# An antibody Fv against SH3 domain-binding glutamic acid-rich-like protein

An arginine on a helix of the target offers a binder both a long stem to pack against and a charged tip for hydrogen bonds. The target is SH3 domain-binding glutamic acid-rich-like protein from Acanthomorphata, and the binder is an antibody Fv. All structures and binding effects here are computed, not measured.

Target sequence: MVIKVYIASSSGSVAVKKHQQEVVGFLEANRISFQEVDITMLEEQRLWMYRNIPQDRQPEKGNPLPPQIFNEDHYCGDYEDFFQSKENNTVFAFLGLSSQTSVKDSES

Starting Fv: VH: EVHLLESGGNLVQPGGSLRLSCAASGFDLDDFTMSWVRQAPGKGLEWVSGVIGDLGETDYADAVKGRFTITRDNSKNTLYLQMNSLRAEDTAIYYCAKGDFFFVDDDDHSWGQGTLVTVSS VL: DIQMTQSPSSLSASVGDRVTITCQASQDIYILLAWYQQKPGKAPELRIYDSSNRHTGVPSRFSGSGSGTDFTFTISSLQPEDIATYYCQQVLSAPSTFGPGTKVDIK

Predicted starting complex, target first:
Amino acid sequence: MVIKVYIASSSGSVAVKKHQQEVVGFLEANRISFQEVDITMLEEQRLWMYRNIPQDRQPEKGNPLPPQIFNEDHYCGDYEDFFQSKENNTVFAFLGLSSQTSVKDSES
Amino acid sequence: EVHLLESGGNLVQPGGSLRLSCAASGFDLDDFTMSWVRQAPGKGLEWVSGVIGDLGETDYADAVKGRFTITRDNSKNTLYLQMNSLRAEDTAIYYCAKGDFFFVDDDDHSWGQGTLVTVSS
Amino acid sequence: DIQMTQSPSSLSASVGDRVTITCQASQDIYILLAWYQQKPGKAPELRIYDSSNRHTGVPSRFSGSGSGTDFTFTISSLQPEDIATYYCQQVLSAPSTFGPGTKVDIK
Repeated sequence: MVIKVYIASSSGSVAVKKHQQEVVGFLEANRISFQEVDITMLEEQRLWMYRNIPQDRQPEKGNPLPPQIFNEDHYCGDYEDFFQSKENNTVFAFLGLSSQTSVKDSES
Repeated sequence: EVHLLESGGNLVQPGGSLRLSCAASGFDLDDFTMSWVRQAPGKGLEWVSGVIGDLGETDYADAVKGRFTITRDNSKNTLYLQMNSLRAEDTAIYYCAKGDFFFVDDDDHSWGQGTLVTVSS
Repeated sequence: DIQMTQSPSSLSASVGDRVTITCQASQDIYILLAWYQQKPGKAPELRIYDSSNRHTGVPSRFSGSGSGTDFTFTISSLQPEDIATYYCQQVLSAPSTFGPGTKVDIK
């Protein structure tokens, strides 16, 4: 299971930069293993990202803006989806990850 | 407001050198992909070179590789194009462009008015 | 490199006519295509980005569509001030190539 966060290093949008940092910073702070994919220089990965966001989650206008979050090939969501998962304490479910605690392992 | 001003275009002989400048205002130059685009007289637009993001990775069209070098000076907020071993086919108006590689927001692109380079004996 | 073609190379139309220009990419570029208008002696000006989005301040008579490899730029009612050469540009990868241009004139 590899979490991939698609980012653009060349962005003039303060909002995009802030959103990318919030996602990356949260994952780092919580020791969640992930890979950054900088779409500025990776045209094949940039196309893959666009083609693998479900059609009904594409923006009405323009191209999907970073950050975009995947678990392997499964689309998790954009910044707004990530933010909502944080507010609802459902980030691990949003990322498609198992619980980090061993509470369930105590069922013996 | 975003503004780009090119300068340094001149008449030079084949084999000569010239450095173009693009002074940027209203934004931090290293936050965007920046490009040089040229247009020979009576011809279409041709992308020449770009510098990408705060990592500063550069790329060049095949026609200018090894002869042109794109650089930026963040302290002066200025983009440069060093042109060496100039040829007649390099004759063109050279434009500086912001964000032509990425349209992150719909207002995130700009072109300067261009500077004319003429390579002739 | 991604090659861009345009059709037609030139056209003449009457004021009020619908004008259509097409652009084709040599490979899939998703919607990452821009359309520029260049009037004689002036720098190019962006009209459409991401295939179909009008840049701020662009009149509603200008529109674009397409995805993948085939793209269309339309002027719904040609005006005298629309005399220009129009270029498409792919913005997926460097070198960020342009189409050869379409010259639009009034009859």

Numbering runs sequentially along each chain, and binder residues are marked heavy or light. That arginine, target Arg46, initially meets heavy Phe102 and light Leu32, Val91 and Leu92. Each variant is compared with its parent, the best design so far.

## Heavy Ile52Leu and heavy Asp108Met

These swaps greatly reduce predicted binding. Heavy Ile52 in CDR-H2 packs against target Thr40 and Met41, while heavy Asp108 in CDR-H3 has no lasting contact. The variant cannot be placed reliably, so its contacts are unknown and neither swap can be singled out.

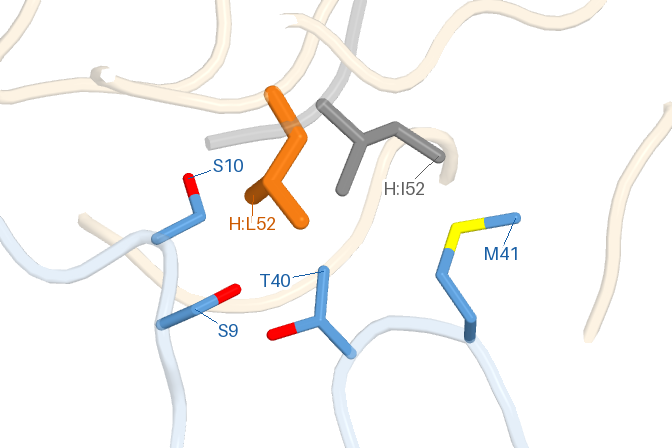
Heavy Ile52Leu, overlaid on the parent's pose near target Thr40 and Met41, with the old side chain gray, the new one orange and target residues blue. Here and below, any dashes link polar atoms that lie close in one sampled model; the text goes by what most predictions agree on, which may be fewer bonds.

## Heavy Ile52Gln and light Leu92Lys

With these swaps, the complex is expected to form far less readily. Light Leu92 in CDR-L3 lies against target Glu43 and Leu47, and its backbone bonds to Arg46. Both swaps make hydrophobic contact residues polar, a plausible cost, but no dependable pose emerges.

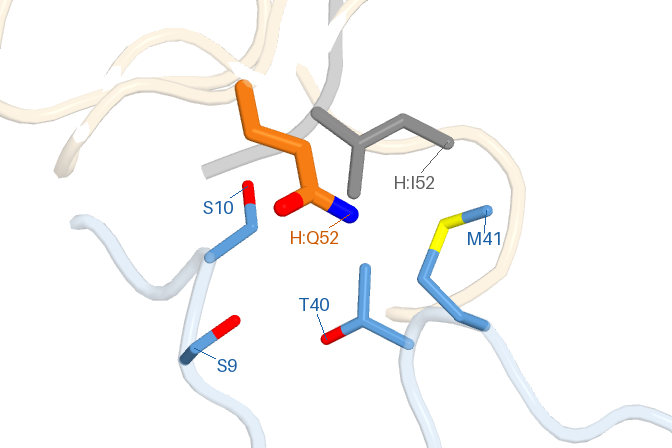
Heavy Ile52Gln, overlaid on the parent's pose near target Thr40 and Met41.

## Light Leu32Gln

With this swap, modelled binding is reduced. Light Leu32 in CDR-L1 rests on target Arg46, Tyr50 and Asn63. An amide probably suits the arginine stem and aromatic ring less well, though the variant's pose is uncertain.

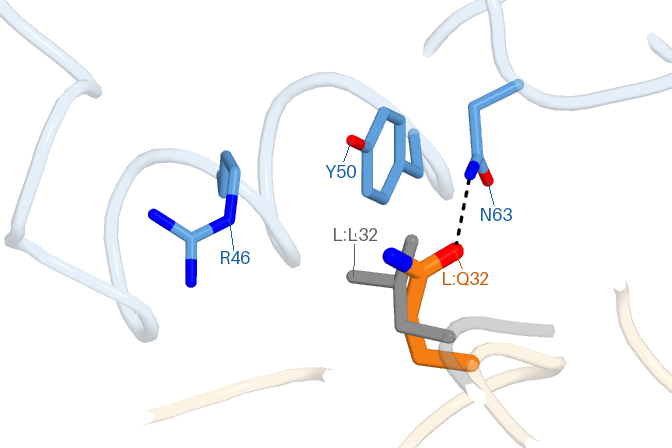
Light Leu32Gln beside target Arg46, Tyr50 and Asn63.

## Light Ile31Lys and light Asn53Val

Swap these in and the Fv becomes a stronger predicted binder. In CDR-L1, light Ile31 packs on target Gly62 and Asn63, whereas light Lys31 makes a backbone hydrogen bond to Asn63. In CDR-L2, light Val53 keeps the asparagine's contact with target Lys61. Lysine may suit this polar loop, but the credit cannot be divided. Both swaps carry forward.

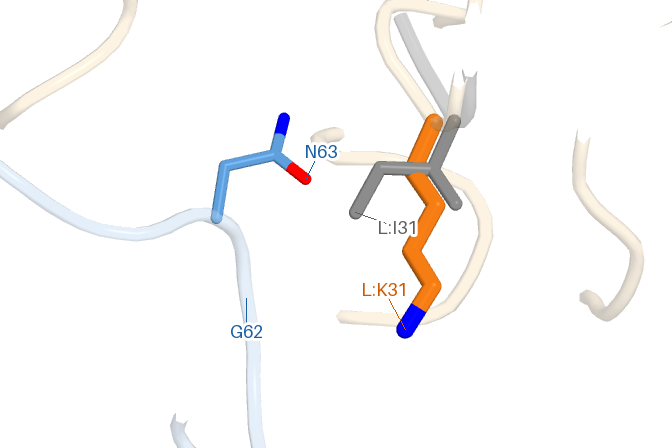
Light Ile31Lys beside target Gly62 and Asn63.

## Heavy Asp106Thr

This variant underperforms the parent in predicted binding. Heavy Asp106 in CDR-H3 only grazes target Gly12 and Ser13, and threonine makes no persistent contact. So faint a contact hardly explains the loss.

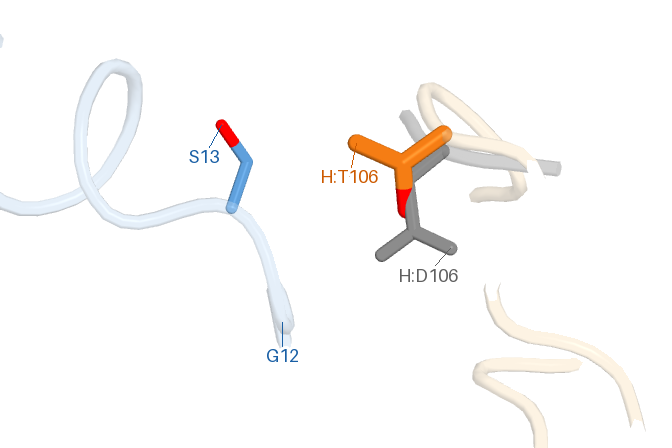
Heavy Asp106Thr near target Gly12 and Ser13.

## Heavy Thr33Asp and light Ser52Asn

Modelled with the target, this variant binds much like the parent. Heavy position 33 in CDR-H1 stays out of steady contact. Light Asn52 in CDR-L2, unlike serine, hydrogen-bonds to the target backbone at Glu60 and Gly62 and engages Lys61. However, light Asp50 loses its bond to the target Asn63 backbone, perhaps cancelling the gain. The parent stays.

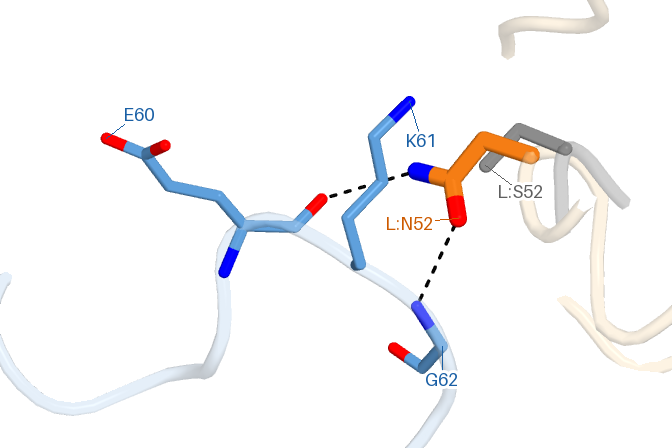
Light Ser52Asn beside target Glu60, Lys61 and Gly62.

## Heavy Glu57Arg and light Tyr30Val

Predicted engagement is comparable to the parent's. Light Tyr30 in CDR-L1 packs on target Tyr50, Asn63 and Pro64 and hydrogen-bonds to Gln58; valine keeps only Tyr50. Heavy Arg57 in CDR-H2 lies against target Met41, which glutamate only brushes, and may compensate. Neither swap is kept.

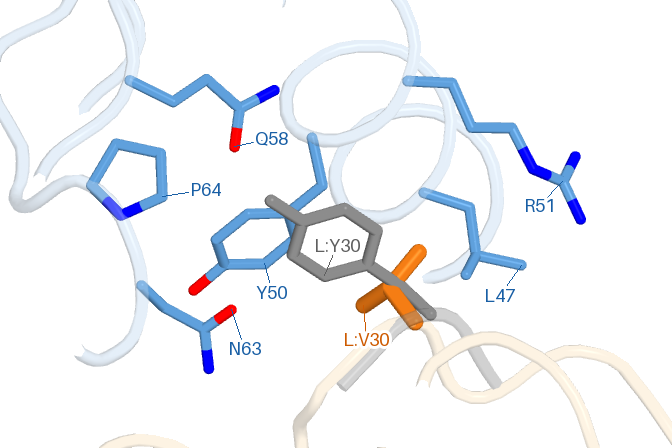
Light Tyr30Val among target Tyr50, Gln58, Asn63 and Pro64.

## Heavy Phe102Asp and light Tyr30Asn

This complex is predicted to form less readily. Heavy Phe102 in CDR-H3 packs on target Arg46, but aspartate loses contact despite its complementary charge. Light Asn30 retains only target Tyr50. Losing either aromatic ring could be responsible.

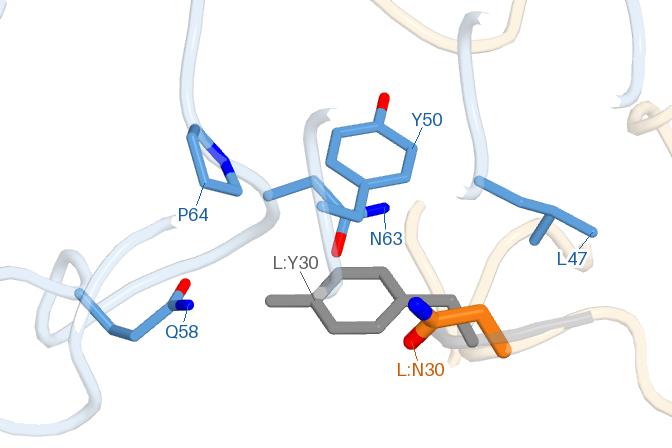
Light Tyr30Asn among target Tyr50, Gln58, Asn63 and Pro64.

## Light Leu92Arg

With this swap, computed binding weakens. Arginine gains a salt bridge to target Glu43 and still touches Leu47, but the backbone bond to Arg46 disappears, as does the bridge from light Asp28 to target Arg51. The new ion pair apparently does not repay the disruption along this helix.

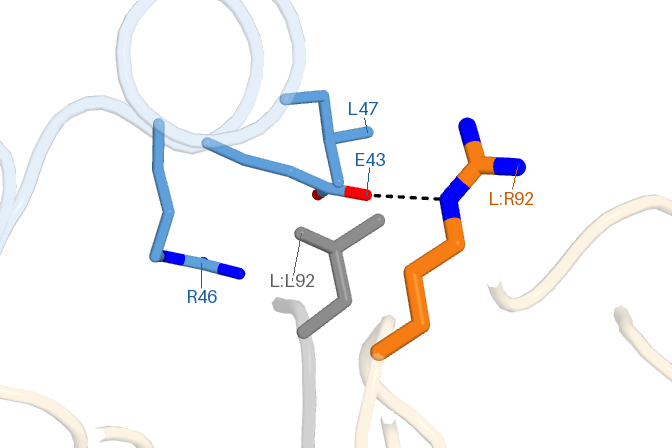
Light Leu92Arg beside target Glu43, Arg46 and Leu47.

## Heavy Asp59Leu

Swap in leucine and the Fv is predicted to bind more strongly. Heavy Asp59 in CDR-H2 scarcely reaches target Met41, whereas leucine packs against it. Heavy Phe103 also gains contact with target Ile39. A hydrocarbon side chain is likely a better neighbour for methionine than a carboxylate. This variant becomes the parent.

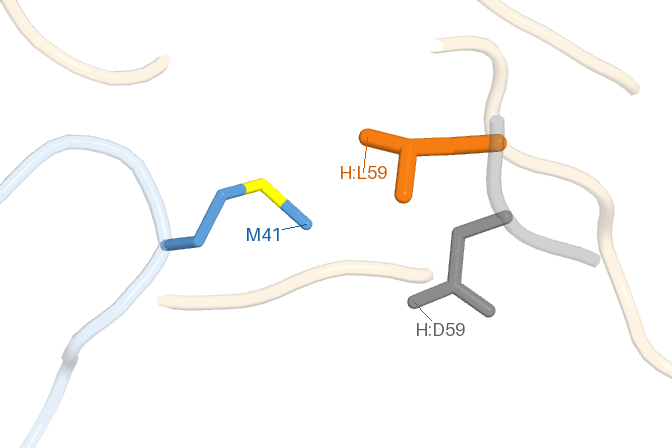
Heavy Asp59Leu beside target Met41.

## Light Tyr30Val

Alone, this swap underperforms the parent in modelled binding. Valine holds target Tyr50 but gives up the Asn63 packing and Gln58 hydrogen bond, probably because it lacks tyrosine's reach and hydroxyl. Heavy Leu55 also replaces heavy Leu59 against target Met41. The earlier neutral result may therefore reflect the accompanying swap or the different parent.

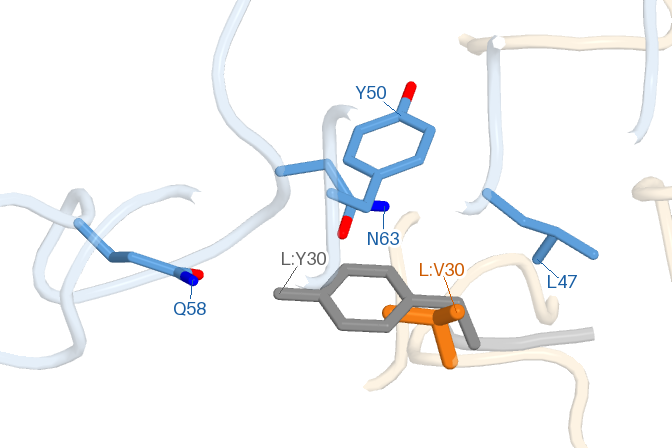
Light Tyr30Val among target Tyr50, Gln58 and Asn63.

## Heavy Gly53Ser

In the model, this variant seems no different as a binder. Serine in CDR-H2 adds a hydrogen bond to the target Ser9 backbone, where glycine has no steady contact. The bond may merely replace one to water, and the swap is not kept.

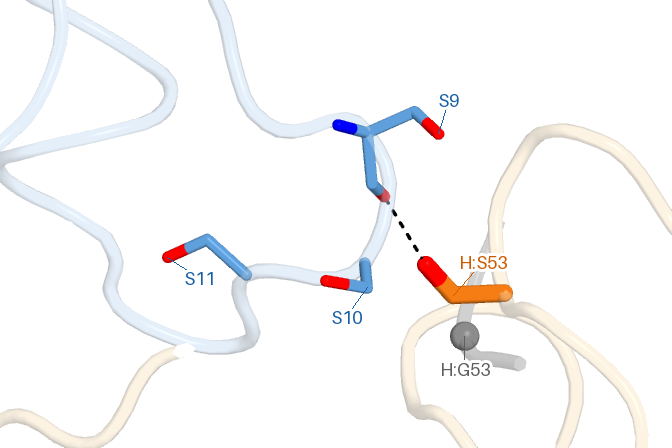
Heavy Gly53Ser beside target Ser9, Ser10 and Ser11.

## Heavy Ile52Leu and light Val91Pro

Predicted engagement improves on the parent's. Heavy Ile52 packs on target Ser10 and Met41, while leucine touches these and Thr40 only lightly. In CDR-L3, light Val91 by now only skims target Arg46; proline makes a backbone hydrogen bond to it, and light Leu92 loses its own. Proline may steady the loop with its carbonyl facing the arginine, though neither swap is tested alone. Both carry forward, so heavy Leu52 is evidently acceptable in this setting.

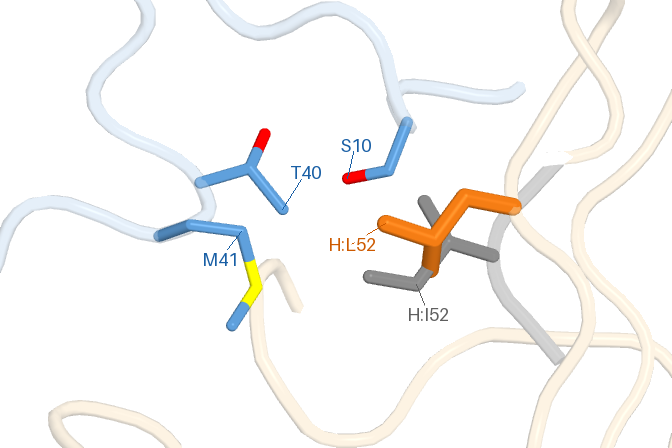
Heavy Ile52Leu near target Ser10, Thr40 and Met41.

## Heavy Gly53Ser and light Tyr30Val

This complex is expected to form far less readily. Heavy Ser53 again bonds to the target Ser9 backbone. Light Val30 touches target Leu47 and Tyr50 but loses Gln58 and Asn63, and heavy Phe103 leaves target Ile39. The earlier single swaps implicate valine, without explaining the size of the drop.

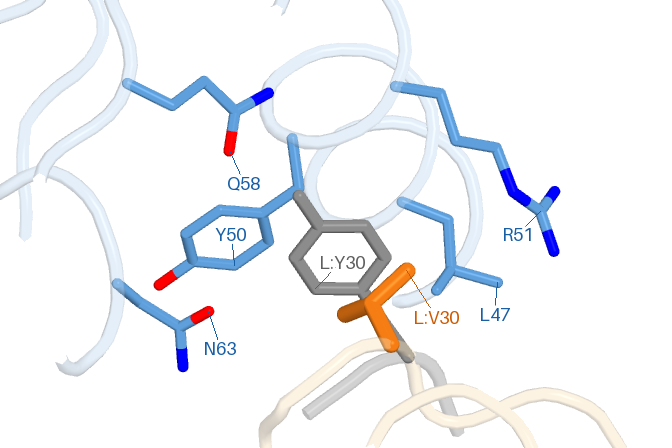
Light Tyr30Val among target Leu47, Tyr50, Gln58 and Asn63.

## Light Tyr30Val and light Ser52Asn

With both applied, predicted binding is reduced. Light Asn52 packs on target Lys61 and bonds to the Gly62 backbone, which serine only approaches. Light Val30 again loses target Gln58 and Asn63, while heavy Phe32 and Phe103 part from target Gly12 and Ile39, respectively. The added loop contacts seem not to cover these losses.

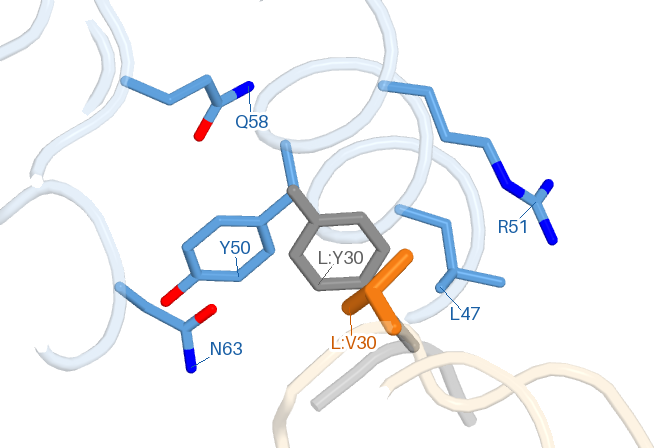
Light Tyr30Val beside target Leu47, Tyr50, Gln58 and Asn63.

## Heavy Phe32Leu and heavy Phe103Asp

Swap these in and the Fv ends up a far weaker predicted binder. Heavy Phe32 in CDR-H1 covers target Gly12, a contact leucine does not hold. Heavy Phe103 in CDR-H3 nestles among target Ala8, Ser11, Ile39 and Pro66, while aspartate makes only glancing contacts. Heavy Asp31 also loses its backbone bond to target Lys17. A charge probably fits this largely nonpolar patch badly, but either swap may contribute.

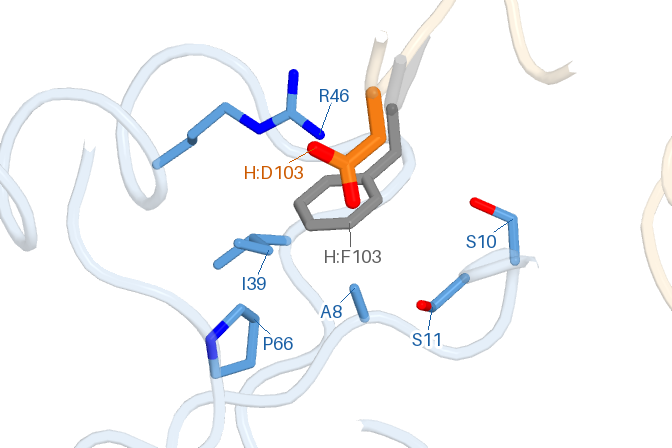
Heavy Phe103Asp among target Ala8, Ser11, Ile39, Arg46 and Pro66.

## What the target wants

The best design carries heavy Ile52Leu and Asp59Leu with light Ile31Lys, Asn53Val and Val91Pro. It has a confidently modelled interface and is predicted to bind far better than the start.

Final Fv: VH: EVHLLESGGNLVQPGGSLRLSCAASGFDLDDFTMSWVRQAPGKGLEWVSGVLGDLGETLYADAVKGRFTITRDNSKNTLYLQMNSLRAEDTAIYYCAKGDFFFVDDDDHSWGQGTLVTVSS VL: DIQMTQSPSSLSASVGDRVTITCQASQDIYKLLAWYQQKPGKAPELRIYDSSVRHTGVPSRFSGSGSGTDFTFTISSLQPEDIATYYCQQPLSAPSTFGPGTKVDIK

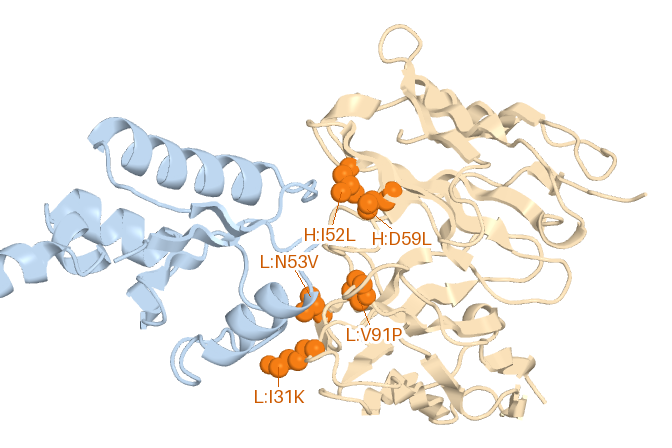
The final complex, with the target pale blue, the binder pale orange and side chains that differ from the start as orange spheres.

Along the target's helix, the predictions favor light Leu32 against Arg46 and Tyr50, light Leu92 against Glu43 and Leu47, and a tyrosine at light 30 that reaches from Tyr50 to Gln58 and Asn63. Target Arg46 takes backbone hydrogen bonds from light Pro91 and heavy Phe102, while Arg51 pairs with light Asp28.

In the target's loops, they favor hydrophobic heavy Leu59 beside Met41 and, on the evidence of paired swaps, aromatic rings at heavy 32, 102 and 103. Light Lys31, Asp50 and Val53 hold the target loop from Lys61 to Asn63, and heavy Asp54 bridges to target Lys17.

The predictions argue against shrinking light Tyr30, putting polar or charged residues at light 32 and 92, or replacing heavy Asp106 with threonine. An extra hydrogen bond or salt bridge does not by itself improve modelled binding, especially when existing contacts are lost.